User: The target is an RNA-binding protein from Clostridia.

Target sequence: MEKRIMVGQIVKSKSGRDQGRYFLVSRISPEQKSVFLVDGDKRLLNNPKKKNLCHVQVTKMIAREIAEKIQKGVAPCDQEIKRYLKESKVD

Starting antibody Fv, numbered sequentially along each chain: VH: QVQLVQSGAEVKKPGASVKVSCKASGYNFTGFSMNWMRQAPGQGLEWMGWILDKLNWDTYADKFQGRVTFTLDTSISTAYMELSRLRSDDTAVYYCAREVFTDSGEKTDYWGQGTLVTVSS VL: DVVMTQSPLSLPVTLGQPASISCRSSQSLLDDFGFNQLHWYLQKPGQSPQLLIYLVSKRASGVPDRFSGSGSGTDFTLKISRVEAEDVGVYYCMQIDQGRRTFGQGTKLEIK

Co-folded model of the target and the binder:
Amino acid sequence: MEKRIMVGQIVKSKSGRDQGRYFLVSRISPEQKSVFLVDGDKRLLNNPKKKNLCHVQVTKMIAREIAEKIQKGVAPCDQEIKRYLKESKVD
Amino acid sequence: QVQLVQSGAEVKKPGASVKVSCKASGYNFTGFSMNWMRQAPGQGLEWMGWILDKLNWDTYADKFQGRVTFTLDTSISTAYMELSRLRSDDTAVYYCAREVFTDSGEKTDYWGQGTLVTVSS
Amino acid sequence: DVVMTQSPLSLPVTLGQPASISCRSSQSLLDDFGFNQLHWYLQKPGQSPQLLIYLVSKRASGVPDRFSGSGSGTDFTLKISRVEAEDVGVYYCMQIDQGRRTFGQGTKLEIK
């Protein structure tokens, strides 16, 4: 059974100019068919890239501290997102 | 100190719209969500949705989708909730709230005083 | 959206006695991060709601230790070990799912 995607989860883009790049899911559409992607660098929290779920590969990585902030209604900062993605060994 | 101060009570006719304001002070307004709840007389709390400016995220409970709009004026730290096509069952006290959960030893959840909106023919 | 069901809806209690309020969700609240996003609010007569318990079992600032929360998955409980007069009001559980919140119907606690 496919796992439900979560805010704070790390995904890999499967399409477009950013194919192969990793992002953090900052929000999920109400119908749960699209995700909003940030990297703390080119895709900042206030200007995420929207992608359909079929165009991302969900990884096992979850940025737990960042996810908890967002769930509680506290915005993380772009710098901590960039640092997480740079320092994480995703695969 | 954190404060949320809401606009005063309103009386509306069915079919009209209402816009409730919520002025925030004492914290980083754009870094925290602003939630809207309502409570009909003798009834329970109902979440209407939230807006979190820094994430460019506004979302609404299914029941209110298409009738409610949240906006912000960040220059005066004020949130607005507009509910359209009012019905008599929209009579309620409307709350804005900043919901934060932390072990800091300080009170971190803050609710406005409530705004009574009465919809009557 | 997730449905939250509270029981009982009305809870008359003798002063000094324990009280227990149940909250059940239509789906598991245990997320892939290992969190149950289940919270309790108290609305005292004539007041705005206030946070009582967050993340199932953590007491909000200033909440006496006679209040405790427990549970996991779909079943959660708020307990008051010894009810005092100031505990009168309506208790709500509330869940968060991907930023979306829903409240239970409320449990009105009264002193008999």

Reply: All structures and binding outcomes here are predicted, not measured.

User: Is heavy G31F + light I96Q an upgrade over the starting design?

Reply: No, it is predicted to be a large downgrade. Heavy Gly31 forms a backbone hydrogen bond with target Ala75, while light Ile96 only grazes target Gln71. The mutant has no reliable pose, but a ring in place of glycine may disturb that close backbone pairing.

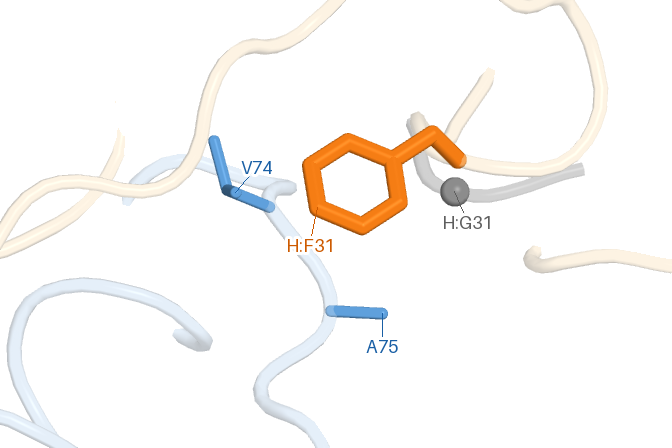
Heavy G31F is overlaid on the earlier pose near target Val74 and Ala75, with the old residue gray, the new one orange and the target blue. The close-ups each come from a single predicted structure, whose polar contacts are dashed; only those that persist from model to model count as bonds in the text.

User: Does heavy K54D + heavy L55W + light Q98W leave binding better or worse?

Reply: Far worse, by prediction. Heavy Lys54 rests on target Ala75, and heavy Leu55 on target Leu45, Ile70 and Ala75. Light Gln98 lies against target Met6 and hydrogen-bonds to the backbone of Val7. The new contacts are uncertain, though two tryptophans may be too bulky for these sites.

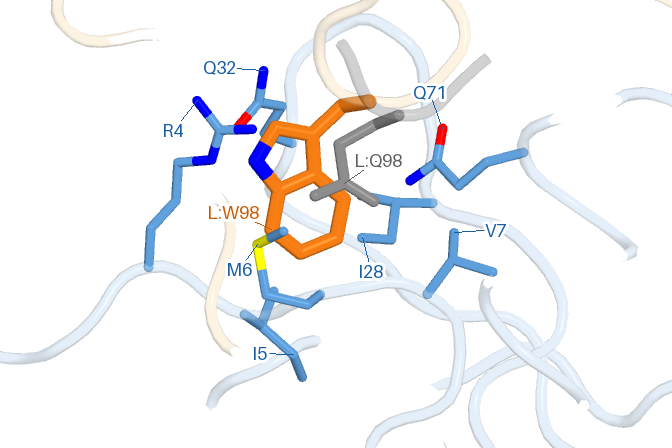
Light Q98W is overlaid on the earlier pose near target Met6, Val7 and Gln71.

User: Does heavy L55G + heavy D58T + light I96S lose or gain affinity?

Reply: It loses a great deal of predicted affinity. Heavy Asp58 has no stable contact and light Ile96 hardly any. Stripping heavy Leu55 of the side chain that covers the target's hydrophobic patch is therefore the likeliest cause, although no dependable pose confirms it.

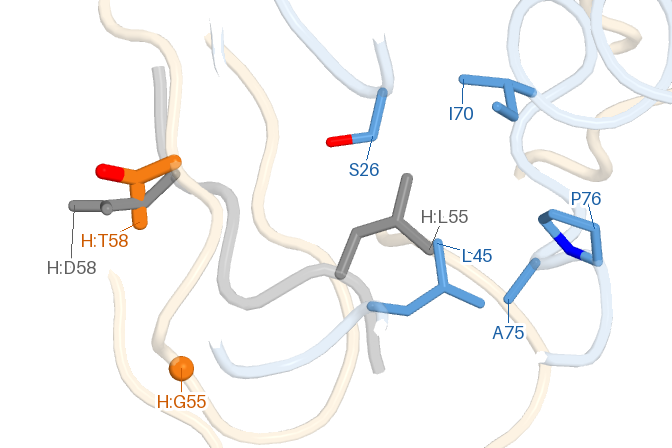
Heavy L55G + heavy D58T is shown on the earlier pose with target Leu45, Ile70 and Ala75.

User: What happens to binding with heavy F101A + light D97L + light Q98G?

Reply: Computed binding gets much weaker. The substitutions remove the heavy Phe101 ring from target Lys72, the light Asp97 charge that pairs with target Arg4, and the light Gln98 amide that bonds to target Val7. The mutant cannot be placed confidently, and any of these losses could matter.

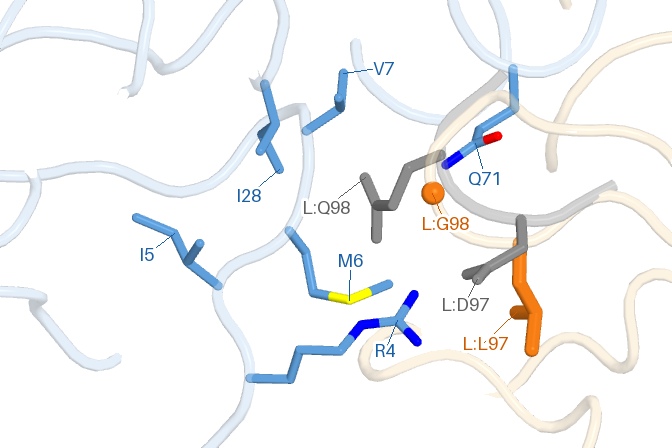
Light Q98G + light D97L is shown on the earlier pose with target Arg4, Met6 and Val7.

User: If the design acquires heavy N56G + heavy F101P + light G99F, which way does binding move?

Reply: Sharply downward, the prediction says, with no settled pose. In the start, heavy Asn56 bonds through its backbone to target Arg27, heavy Phe101 leans on target Lys72, and light Gly99 brushes target Gln71. Proline removes the ring and restricts the backbone, and the other two substitutions could also reshape their loops.

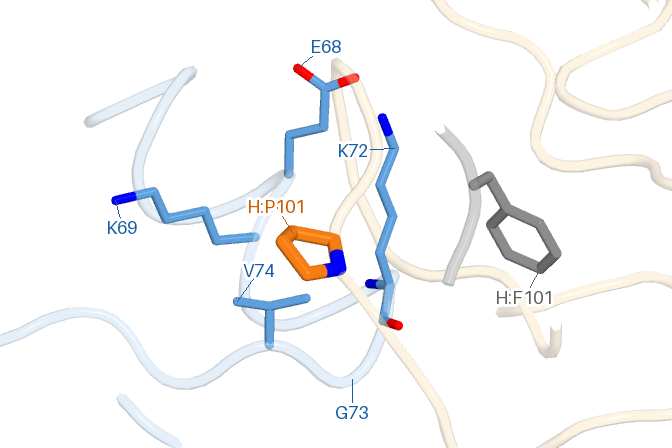
Heavy F101P is laid onto the earlier pose near target Glu68, Lys72 and Val74.

User: Would light Q37P + light D97Y be preferred for engaging the target?

Reply: No, the start is expected to bind far better. Light Gln37 scarcely reaches target Gln71, but proline there could distort the end of CDR-L1. Tyrosine cannot replace the salt bridge from light Asp97 to target Arg4. Without a trustworthy pose, both explanations remain inferences.

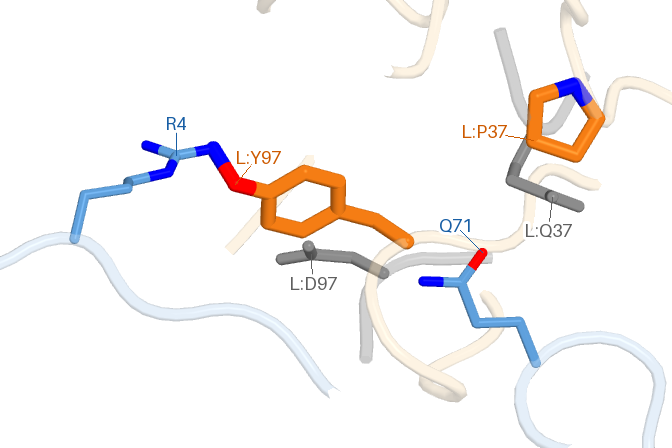
Light D97Y + light Q37P is shown with target Arg4 and Gln71.

User: Is heavy F32M + heavy L52V an upgrade?

Reply: No, it is a steep predicted downgrade. Heavy Phe32 sits against target Val74, and heavy Leu52 against target Gly73. Both replacements stay hydrophobic, yet no clear binding mode emerges, which suggests that shape matters around this target loop.

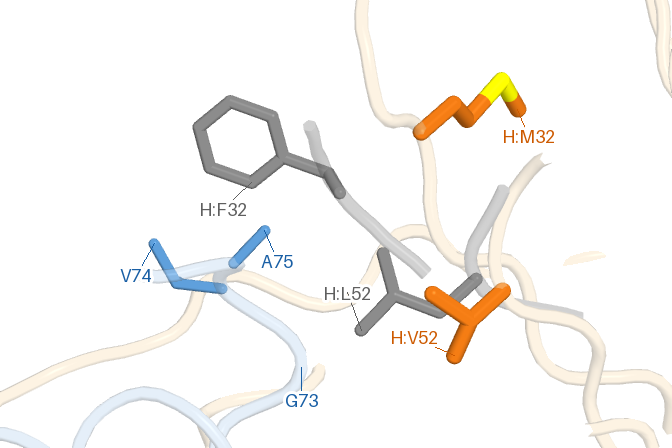
Heavy L52V + heavy F32M is laid onto the earlier pose beside target Gly73, Val74 and Ala75.

User: Is binding better or worse with heavy G31Y + heavy N56G + light Q98G?

Reply: Much worse, as modelled, and the pose is unresolved. All three original residues make hydrogen bonds: heavy Gly31 to target Ala75, heavy Asn56 to target Arg27, and light Gln98 to target Val7. The first two use their backbones and could in principle keep them, but glycine has no side chain to stand in for glutamine.

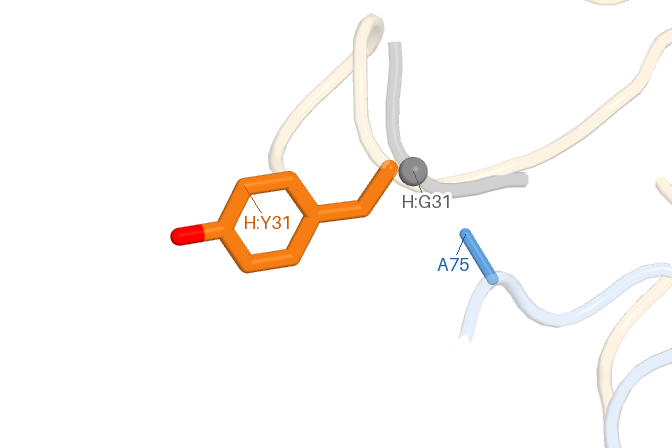
Heavy G31Y is overlaid on the earlier pose beside target Ala75.

User: Does heavy L55F + light D97S gain or lose affinity?

Reply: It is predicted to lose heavily. Phenylalanine may fit less well than heavy Leu55 among target Leu45, Ile70 and Ala75, and serine lacks the charge that light Asp97 offers target Arg4. No firm pose separates those possibilities. The start remains the working design.

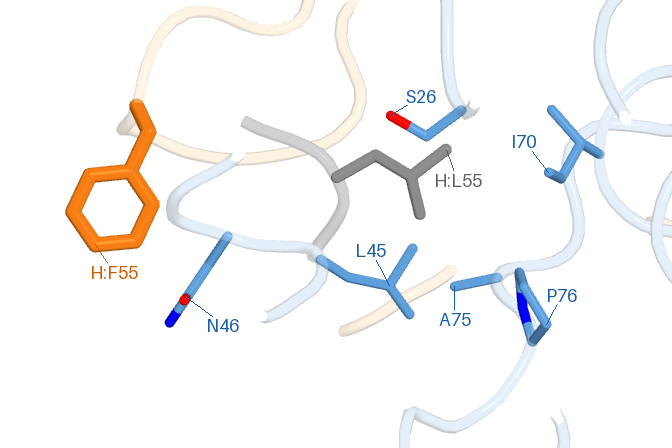
Heavy L55F is shown on the earlier pose among target Leu45, Ile70 and Ala75.

User: What happens if we go with light L29F + light G34S + light Q37F?

Reply: Predicted binding improves, and this mutant becomes the working design. Where light Gln37 only skims target Gln71, Phe37 lies against Glu68, Gln71 and Lys72 of the target helix. Those long polar side chains have carbon stems that can support a ring. Light positions 29 and 34 make no stable contact before or after, so Phe37 is a plausible contributor, though it is not tested alone. CDR-H2 contacts also shift, with heavy Leu52 moving from target Gly73 to Ala75.

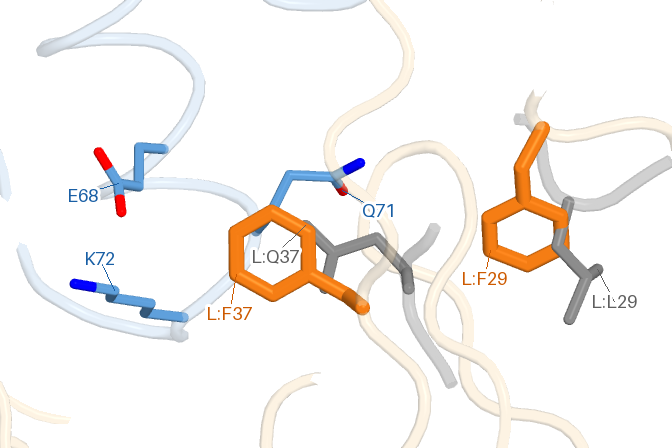
Light Q37F + light L29F is shown with target Glu68, Gln71 and Lys72.

User: If the working design acquires heavy F32N + heavy E99Y, where does binding go?

Reply: Probably nowhere: the prediction stays about flat, and neither substitution is kept. Heavy Asn32 gives up most of phenylalanine's contact with target Val74, while heavy Tyr99 settles against target Lys72, which glutamate hardly reaches. Heavy Asp58 also loses its bonds to target Arg27, while heavy Lys54 and Leu55 gain contact with target Ala75. The gains and losses may cancel.

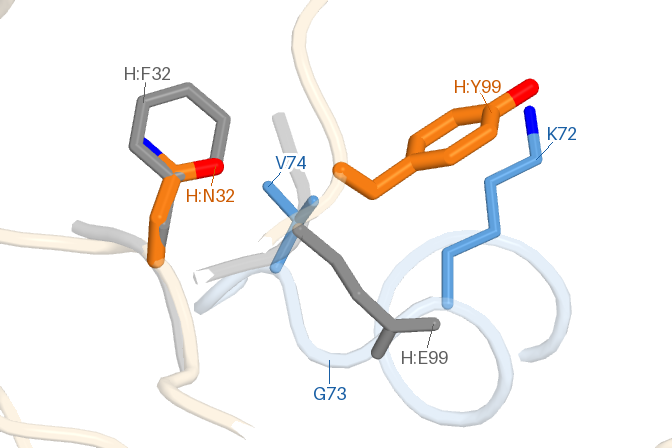
Heavy F32N + heavy E99Y is shown with target Lys72, Gly73 and Val74.

User: Would heavy E99D + light G99V be preferred over the working design?

Reply: Yes, it is predicted to bind better, and both substitutions carry forward. Light Val99 keeps glycine's backbone hydrogen bond to target Gln71 and adds hydrophobic contact with target Ile70, which heavy Trp57 now leaves. Heavy Asp99, like the glutamate, only brushes target Lys72. Heavy Trp50, Lys54 and Asn56 pick up contacts with target Gly73, Ala75 and Asn46, respectively. Valine offers the more direct explanation, but the credit belongs to the pair.

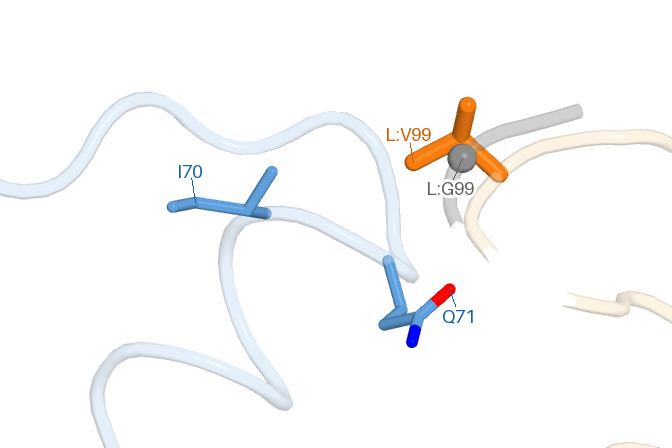
Light G99V is shown with target Ile70 and Gln71.

User: Is heavy L52Y + heavy K54L + light S34G an upgrade on that design?

Reply: No, it is a large computed downgrade. Heavy Tyr52 keeps leucine's contacts and adds hydrogen bonds to the target backbone at Val74 and Ala75. Heavy Leu54 still meets target Ala75, and light position 34 stays at the fringe of target Arg64. Heavy Val100 loses target Gly73 and Val74, and heavy Asn56 loses target Asn46, but the contacts do not clearly explain so large a drop.

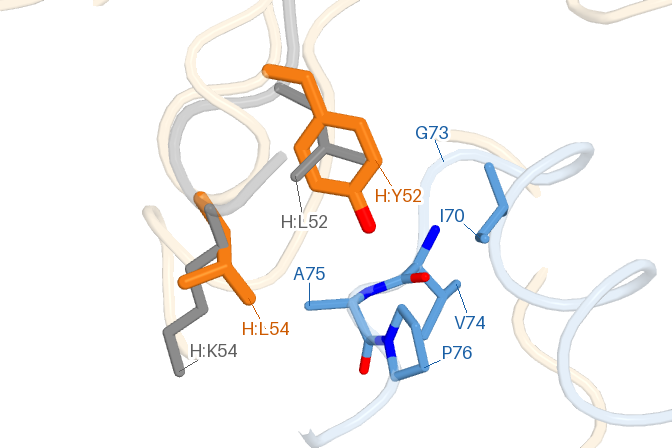
Heavy L52Y + heavy K54L is shown with target Gly73, Val74 and Ala75.

User: Does heavy K54I + heavy D99W + heavy D103Y leave binding better or worse?

Reply: Worse, by prediction. Heavy Ile54 retains contact with target Ala75, and heavy Trp99 still only grazes target Lys72. Heavy Tyr103 removes a negative charge near target Glu68 and rests on Lys69, which looks helpful. However, heavy Val100 and Asn56 again lose their packing, so the substitutions may unsettle neighboring residues.

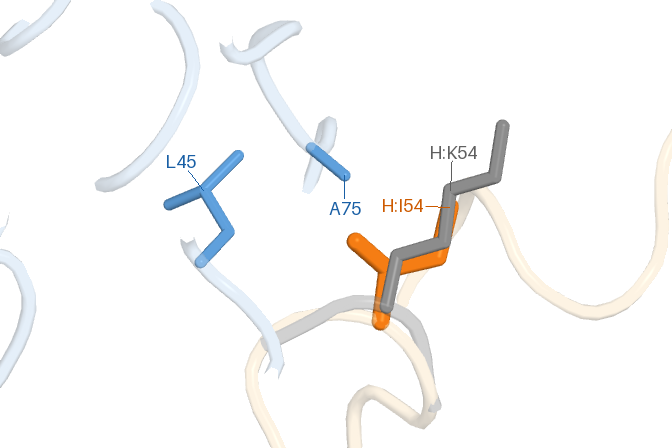
Heavy K54I is shown with target Leu45 and Ala75.

User: Does heavy S33Y + light I96R + light Q98I lose or gain affinity?

Reply: It loses much of its predicted affinity and has no convincing pose. Heavy Ser33 pairs backbone to backbone with target Gly73, probably leaving little room for tyrosine. Light Arg96 introduces a charge near target Gln71. Isoleucine cannot reproduce the hydrogen bonds from the light Gln98 side chain to target Ile5 and Val7.

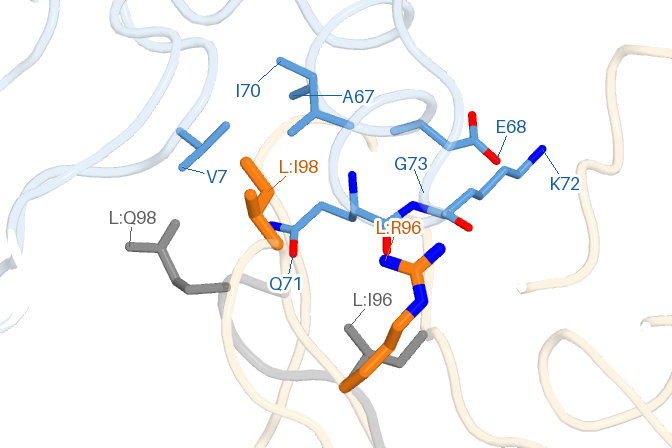
Light Q98I + light I96R is laid onto the earlier pose near target Val7, Ile70 and Gln71.

User: What happens with heavy F32L + light F35I + light D97Y?

Reply: Modelled binding gets far weaker, so the working design stands. Heavy Phe32 covers target Val74, and light Phe35 lies along target Arg64 and Glu68. Smaller side chains may cover those surfaces poorly, and light Tyr97 forfeits the salt bridge to target Arg4. The mutant's own placement is too uncertain to interpret.

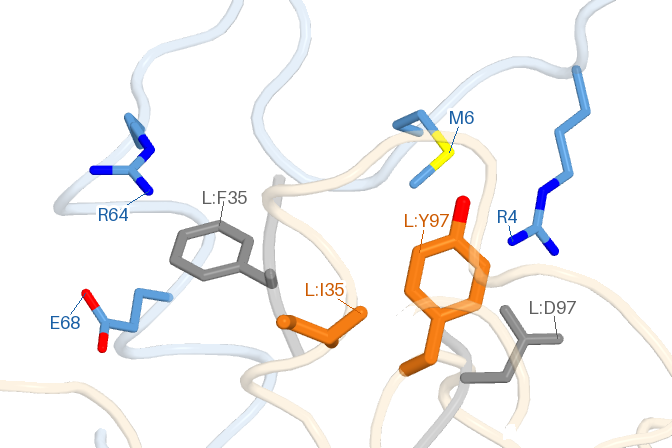
Light D97Y + light F35I is overlaid on the earlier pose near target Arg4, Arg64 and Glu68.

User: Which design ranks best overall?

Reply: The one with heavy E99D + light L29F + light G34S + light Q37F + light G99V. It is predicted to bind far better than the start, with a confidently modelled interface.

Its sequence: VH: QVQLVQSGAEVKKPGASVKVSCKASGYNFTGFSMNWMRQAPGQGLEWMGWILDKLNWDTYADKFQGRVTFTLDTSISTAYMELSRLRSDDTAVYYCARDVFTDSGEKTDYWGQGTLVTVSS VL: DVVMTQSPLSLPVTLGQPASISCRSSQSFLDDFSFNFLHWYLQKPGQSPQLLIYLVSKRASGVPDRFSGSGSGTDFTLKISRVEAEDVGVYYCMQIDQVRRTFGQGTKLEIK

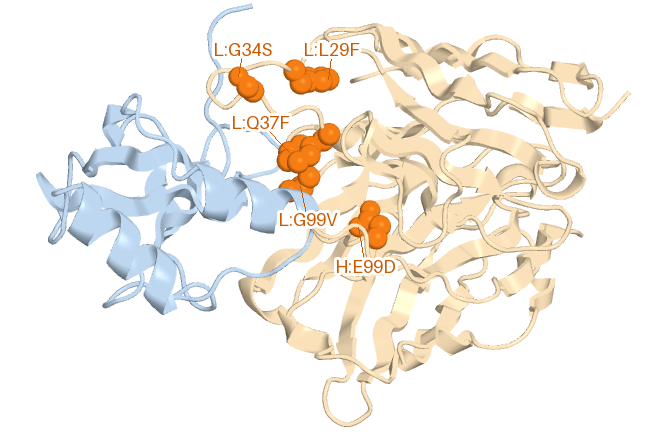
The whole final complex is shown with the target pale blue, the binder pale orange and the side chains that differ from the start as orange spheres.

User: What does this target want from a binder?

Reply: On the light chain, the predictions favor an acidic Asp97 facing target Arg4 and the Gln98 amide bonding to the target backbone at Ile5 and Val7. They also favor aromatic Phe35 and Phe37 along the target helix, and a compact hydrophobic Val99 against target Ile70.

On the heavy chain, they favor small Gly31 and Ser33 pairing with the target backbone at Ala75 and Gly73, with nonpolar Leu52 and Val100 around that loop. Heavy Leu55 suits target Leu45 and Ile70, and heavy Phe101 supplies a ring for target Lys72.

The predictions disfavor mutants that put rings at heavy 31 or 33, or replace heavy Leu52, Leu55 or Phe101, or light Asp97 or Gln98. These substitutions all come in combinations, so each position's role is inferred. Be wary, too, of added bulk that gains a local contact while neighboring residues lose theirs.